The target was a coil containing protein from unclassified Caudoviricetes.

Target sequence: MATNTDTVFVTWVYANRTFDAMTENGCINFSTSIEELNSSLRAKGYERAGALEWRLKDEQNKTNRI

Starting minibinder sequence: SKKAAFKLFVELQRKAIEAAKNGDEEAMEKVIEEAKKIAGFEVDESEVEPIEDEELAGDESKPFNKVNYLMYLFLKKAQAKQ

Predicted complex (target, then binder):
Amino acid sequence: MATNTDTVFVTWVYANRTFDAMTENGCINFSTSIEELNSSLRAKGYERAGALEWRLKDEQNKTNRI
Amino acid sequence: SKKAAFKLFVELQRKAIEAAKNGDEEAMEKVIEEAKKIAGFEVDESEVEPIEDEELAGDESKPFNKVNYLMYLFLKKAQAKQ
Repeated sequence: MATNTDTVFVTWVYANRTFDAMTENGCINFSTSIEELNSSLRAKGYERAGALEWRLKDEQNKTNRI
Repeated sequence: SKKAAFKLFVELQRKAIEAAKNGDEEAMEKVIEEAKKIAGFEVDESEVEPIEDEELAGDESKPFNKVNYLMYLFLKKAQAKQ
């Protein structure tokens, strides 16, 4: 069973009018533009896994050459 | 624990998005009730707003629902303790 501790889920924070990229350990970024937030998540190494869901690319961590 | 609850909220949000896409109000209500139990606190429903006043993109605003807000509140509260 793969552990998915590097999942980001985007939330809408009405009080701040921002999209917050939330992880189990906290908010890793936010923006008033969802397009800017999405771009920043890709720059951080995340791939889109759903409408508001992002998942850290796991291929480097799963590569067990040895 | 808060890490397990985050994963459960992600799964519930996936179901909420699907329910909203299909217009399945019964499924949406069930998912919201499950999310409230996981959060372990009462949310004032008058303070839970969809993105109706600030439409960003029509279809993209639909995934932002009560489950989305409950997930945010739970994580903020859990993070404030640690």

All structures and effects on binding described here were computed, not measured.

## Variant 1

Binder Ile17 in helix 1 was changed to Lys, and Tyr72 in helix 4 to Phe. The isoleucine had grazed target Phe9 and Ala51, while the tyrosine had rested on target Thr11, Val13 and Met22. The pair ranked worse than the starting sequence and was dropped. No reliable binding pose emerged, so neither substitution could be singled out.

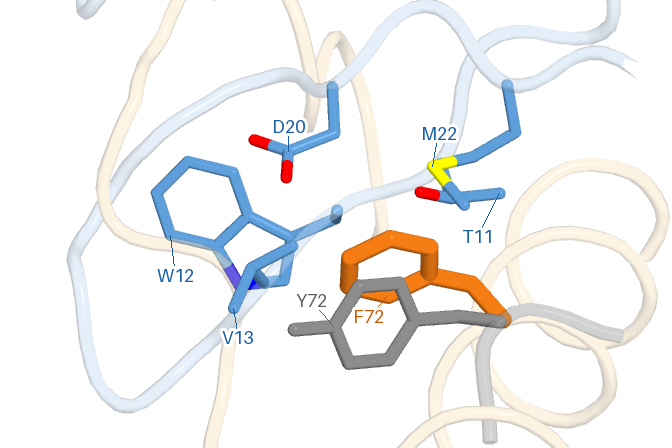
Tyr72 to Phe, overlaid on the parent pose near target Thr11, Val13 and Met22, with the old side chain gray, the new one orange and target residues blue. Here and below, any dashes link polar atoms that lie close in one sampled model; the discussion ignores those that don't recur across predictions.

## Variant 2

Gln13 to Asn shortened a helix 1 side chain that lay against target Phe9. This was predicted to stabilize the complex, and the variant became the parent sequence. Asn13 kept the contact, but the pose shifted: binder Phe9 met target Met22, binder Glu47 met target Tyr14, and binder Ile51 met target Leu52. The shorter amide may have let the binder settle more snugly.

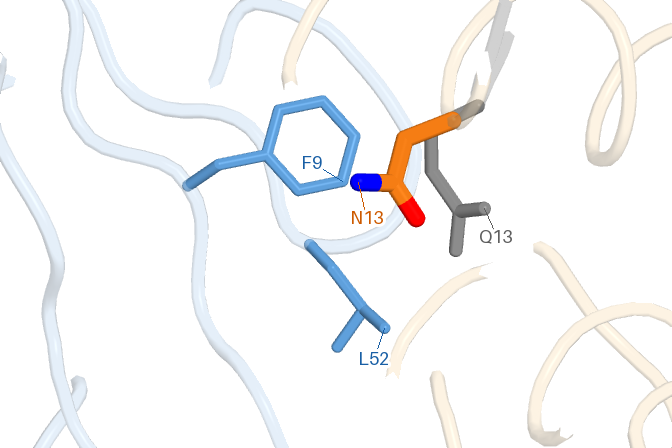
Gln13 to Asn beside target Phe9 and Leu52.

## Variant 3

Binder Glu55 in helix 3, which touched target Gly50 and Ala51 and hydrogen-bonded to the Ala51 backbone, became Val. The ranking hardly moved, and the parent sequence stayed. Valine retained only the packing against Ala51, suggesting that the hydrogen bond added little.

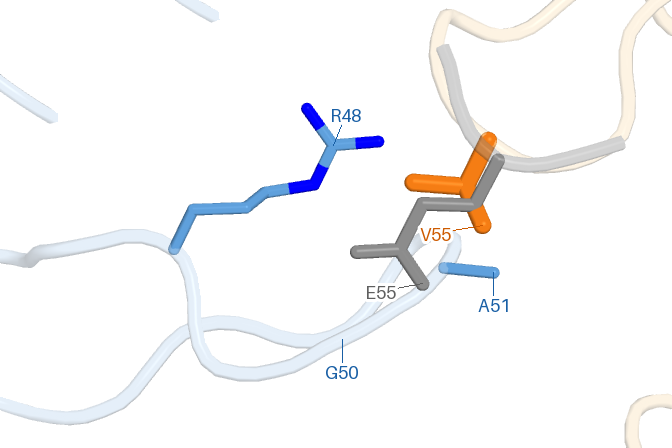
Glu55 to Val near target Arg48, Gly50 and Ala51.

## Variant 4

Val10 to Ser and Asn13 to Val altered two binder helix 1 residues that both leaned on target Phe9. The variant ranked far worse and was discarded. It could not be placed on the target with confidence. Losing a hydrophobic neighbor of the aromatic ring may have hurt, as may adding a branched side chain at position 13.

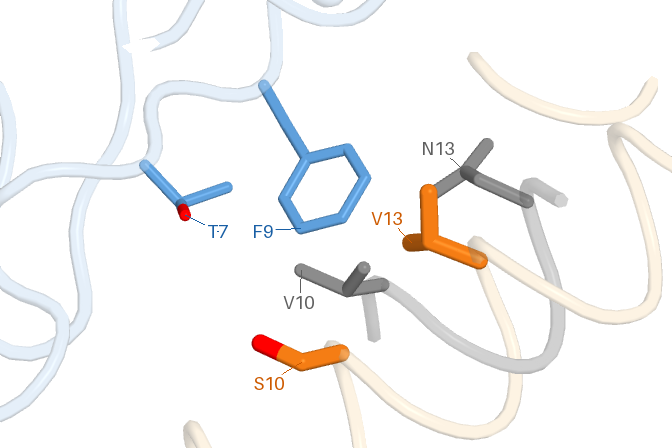
Val10 to Ser and Asn13 to Val beside target Thr7 and Phe9.

## Variant 5

Asp53 to Glu lengthened a binder loop residue that formed a salt bridge with target Arg48 and touched target Leu52. Predicted stability was essentially unchanged, so Asp remained. Glutamate made both contacts too, and either acid seemed able to reach the arginine.

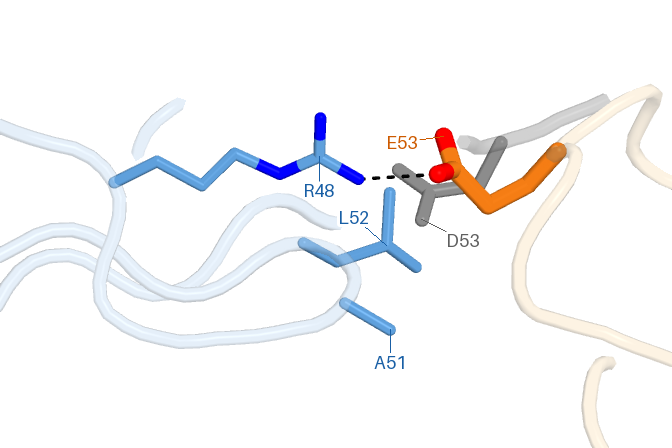
Asp53 to Glu near target Arg48 and Leu52.

## Variant 6

Glu55 to Gln removed the charge from the binder residue that met target Gly50 and Ala51. This variant ranked about level with the parent sequence and was not kept. Glutamine preserved the packing and backbone hydrogen bond at Ala51, although binder Glu54 lost a salt bridge to target Arg48. As with valine, the result suggested that position 55 needed no charge.

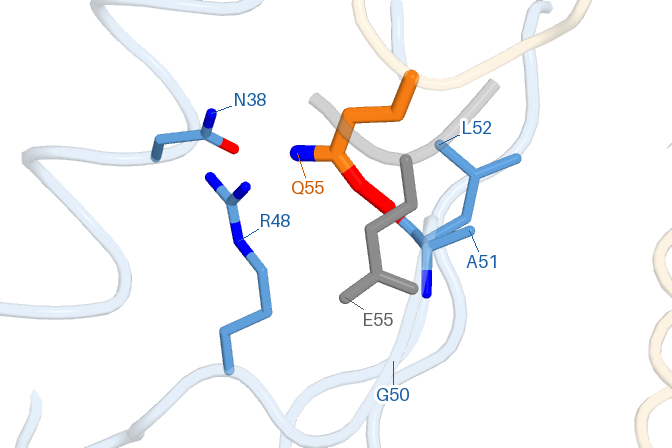
Glu55 to Gln near target Arg48, Gly50 and Ala51.

## Variant 7

Asp59 to Ile, in helix 3, and Glu60 to Phe, in the following loop, replaced two binder acids that had no consistent target contact. Together they were predicted to stabilize the complex, and both were carried forward. Ile59 touched target Leu52, Phe60 lay against target Trp12, Phe19 and Leu52, and binder Leu56 reached target Phe19 and Ile34. Covering this hydrophobic patch probably outweighed the losses, which included the salt bridge from binder Asp53 to target Arg48.

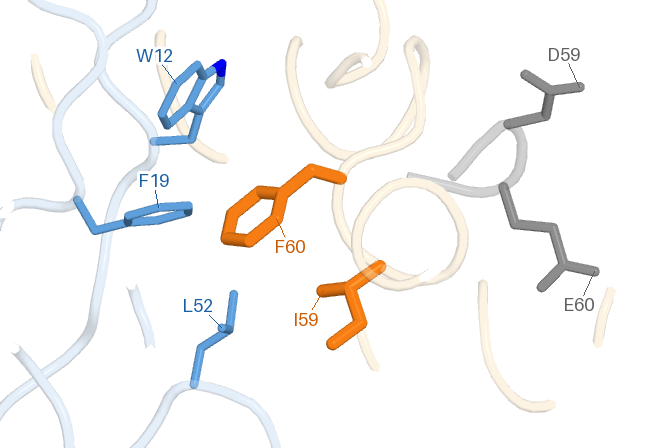
Asp59 to Ile and Glu60 to Phe near target Trp12, Phe19 and Leu52, with the old binder overlaid on the new pose.

## Variant 8

In binder helix 1, Phe9 was changed to His and Asn13 to Glu. Both had contacted target Phe9, and the binder's phenylalanine had also reached target Met22. The pair was predicted to destabilize the complex greatly and was rejected. Both new residues still met target Phe9, but the Met22 contact disappeared, as did the hydrogen bond from binder Asn68 to the target Val10 backbone. Added polarity and charge likely suited this nonpolar surface poorly.

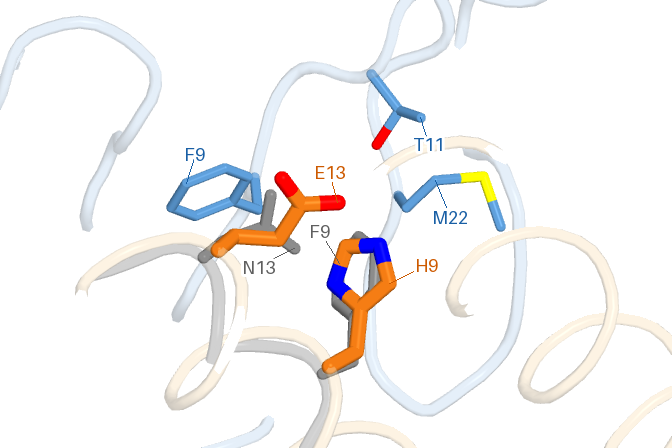
Binder Phe9 to His and Asn13 to Glu beside target Phe9, Thr11 and Met22.

## Variant 9

Ile51 to Pro was combined with Lys76 to Arg. The loop isoleucine had contacted target Trp12 and Phe19, and the helix 4 lysine had only brushed target Met22. The combination ranked better and became the parent sequence. Pro51 kept the Trp12 contact, Arg76 settled against Met22, and binder Glu49 gained a backbone hydrogen bond to target Trp12 and contact with target Tyr14. Proline may have stiffened the loop while arginine offered more packing surface, but their contributions were not separated.

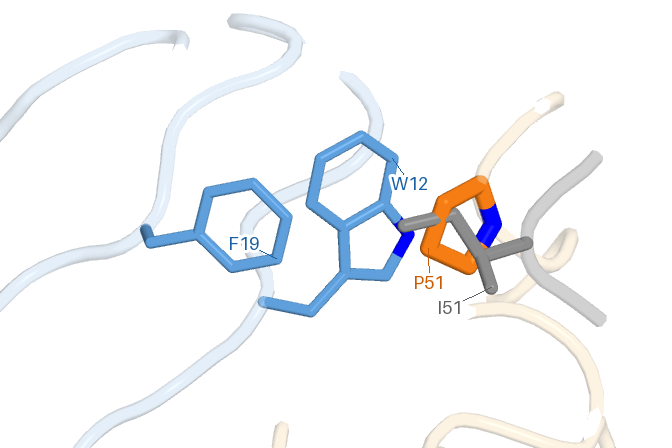
Ile51 to Pro beside target Trp12 and Phe19.

## Variant 10

Binder Pro50, a loop residue that skimmed target Trp12 and Tyr14, became Asp, and Tyr72 became Phe. In this parent sequence, the tyrosine lay across target Thr11, Val13, Asp20 and Met22 and hydrogen-bonded to Asp20. The variant ranked far worse, and neither substitution was kept. Asp50 only grazed Trp12, while Phe72 lost Asp20 but retained its other partners. The missing hydroxyl was a plausible cause, although removing the proline could also have loosened the loop.

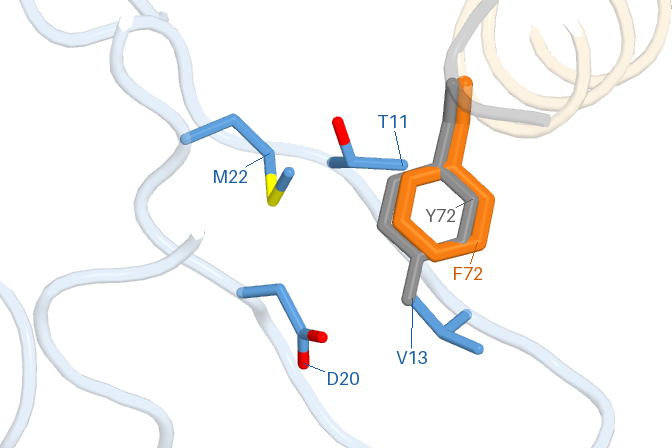
Tyr72 to Phe near target Thr11, Val13, Asp20 and Met22.

## Variant 11

Tyr72 to Arg, made alone, replaced the binder ring that spanned target Thr11, Val13, Asp20 and Met22. A large destabilization was predicted, so tyrosine stayed. Arginine touched Val13 and hydrogen-bonded to the target Trp12 backbone, while binder Asn68 lost its bonds to the backbone of target Val10 and Trp12. The flexible cation apparently failed to replace the ring and also disturbed a neighbor.

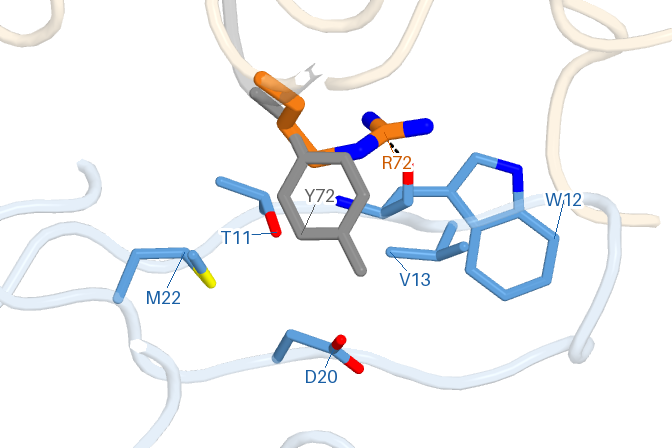
Tyr72 to Arg near target Trp12, Val13, Asp20 and Met22.

## Variant 12

Phe60 to Tyr added a hydroxyl to the binder ring nestled among target Trp12, Phe19 and Leu52. It ranked worse and was set aside. Tyr60 kept those contacts and hydrogen-bonded to the target Val10 backbone, but binder Asn68 lost its own bond there. The hydroxyl probably competed for a partner that was already satisfied.

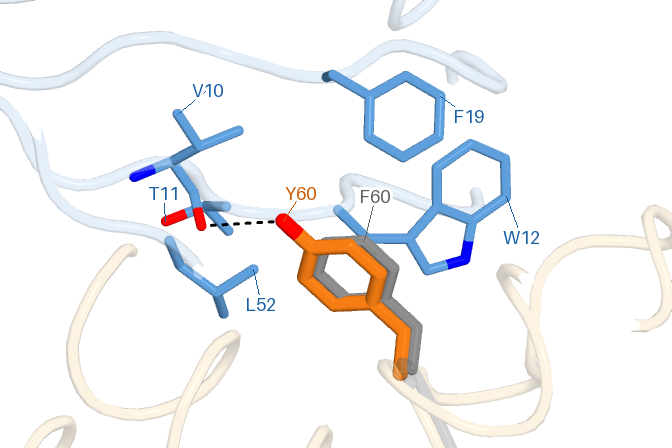
Phe60 to Tyr among target Val10, Trp12, Phe19 and Leu52.

## Variant 13

Binder Tyr69 in helix 4, in only glancing contact with target Thr11, Trp12 and Val13, was changed to Phe. No appreciable change in stability was predicted, and the parent sequence was retained. Phe69 was equally peripheral, so this hydroxyl seemed dispensable.

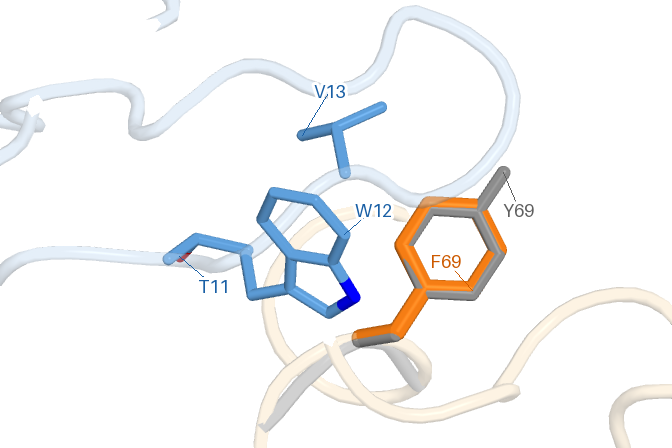
Tyr69 to Phe near target Thr11, Trp12 and Val13.

## Variant 14

Asn68 to Tyr replaced the helix 4 amide that touched target Thr11 and hydrogen-bonded to the backbone of target Val10 and Trp12. The substitution was predicted to destabilize the complex severely and was dropped. Tyr68 made neither bond and scarcely reached Thr11. A compact amide can both donate and accept hydrogen bonds along a strand, an arrangement the bulky ring presumably could not reproduce.

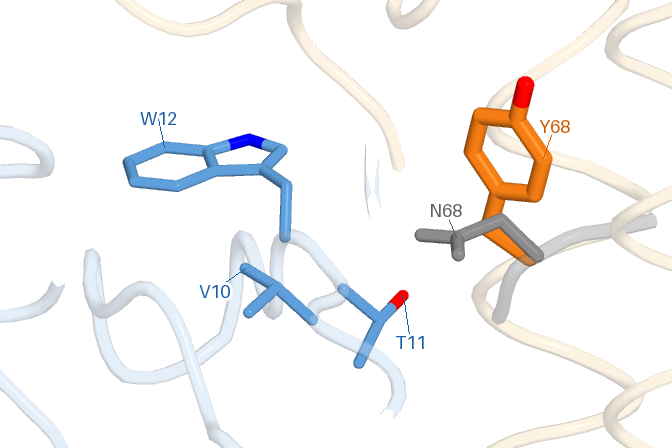
Asn68 to Tyr beside target Val10, Thr11 and Trp12.

## Variant 15

Binder Ile17, which by now rested against target Phe9, Ala51 and Leu52, became Thr. The two sequences ranked about equally, and isoleucine was kept. Thr17 only brushed target Phe9, and binder Val10 lost contact with that ring. The contacts did not explain why these losses cost so little.

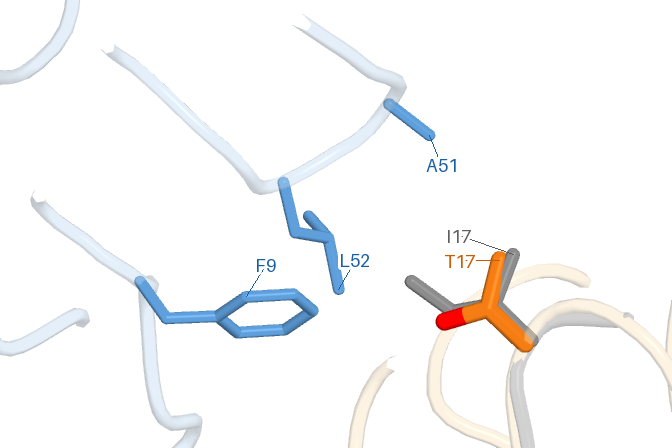
Ile17 to Thr near target Phe9, Ala51 and Leu52.

## Variant 16

Glu18 to Lys, at a helix 1 position without lasting target contact, accompanied Phe60 to Leu, at the patch formed by target Trp12, Phe19 and Leu52. The pair ranked worse and was not adopted. Lys18 stayed off the interface, and Leu60 touched the same residues as phenylalanine. Leucine likely covered the aromatic patch less fully, although an effect of the charge reversal could not be excluded.

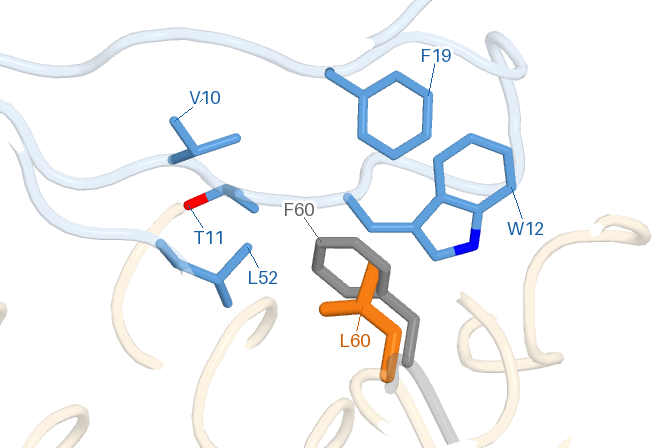
Phe60 to Leu among target Trp12, Phe19 and Leu52.

## What the predictions favored

The best sequence was variant 9, which ranked far better than the start and had a confidently modelled interface. It carried Gln13 to Asn, Ile51 to Pro, Asp59 to Ile, Glu60 to Phe and Lys76 to Arg.

Final sequence: SKKAAFKLFVELNRKAIEAAKNGDEEAMEKVIEEAKKIAGFEVDESEVEPPEDEELAGIFSKPFNKVNYLMYLFLRKAQAKQ

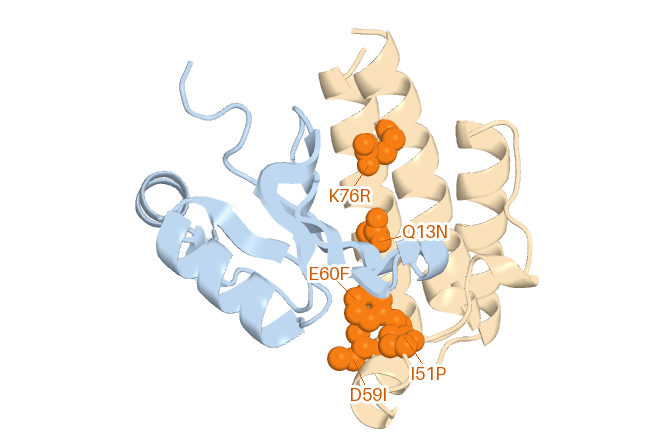
The final complex, with the target pale blue, the binder pale orange and side chains that differ from the start as orange spheres.

The predictions favored a binder that combined hydrophobic cover of the target's strands with well-placed hydrogen bonds. In binder helix 4, this meant a small amide at position 68 for the backbone of target Val10 and Trp12, and tyrosine at 72 for target Thr11, Val13, Asp20 and Met22. At binder position 60, phenylalanine best suited target Trp12, Phe19 and Leu52. Around target Phe9, the preferred set was nonpolar residues at binder positions 9 and 10 with a short asparagine at 13. Binder Pro51 and Arg76 were favored as a pair.

Binder positions 17, 53, 55 and 69 tolerated the single substitutions tried, without gain. The predictions argued against replacing Asn68 with a bulky ring, giving up Tyr72, adding a competing hydroxyl at position 60, or making paired changes that put polar residues at binder positions 9 or 10.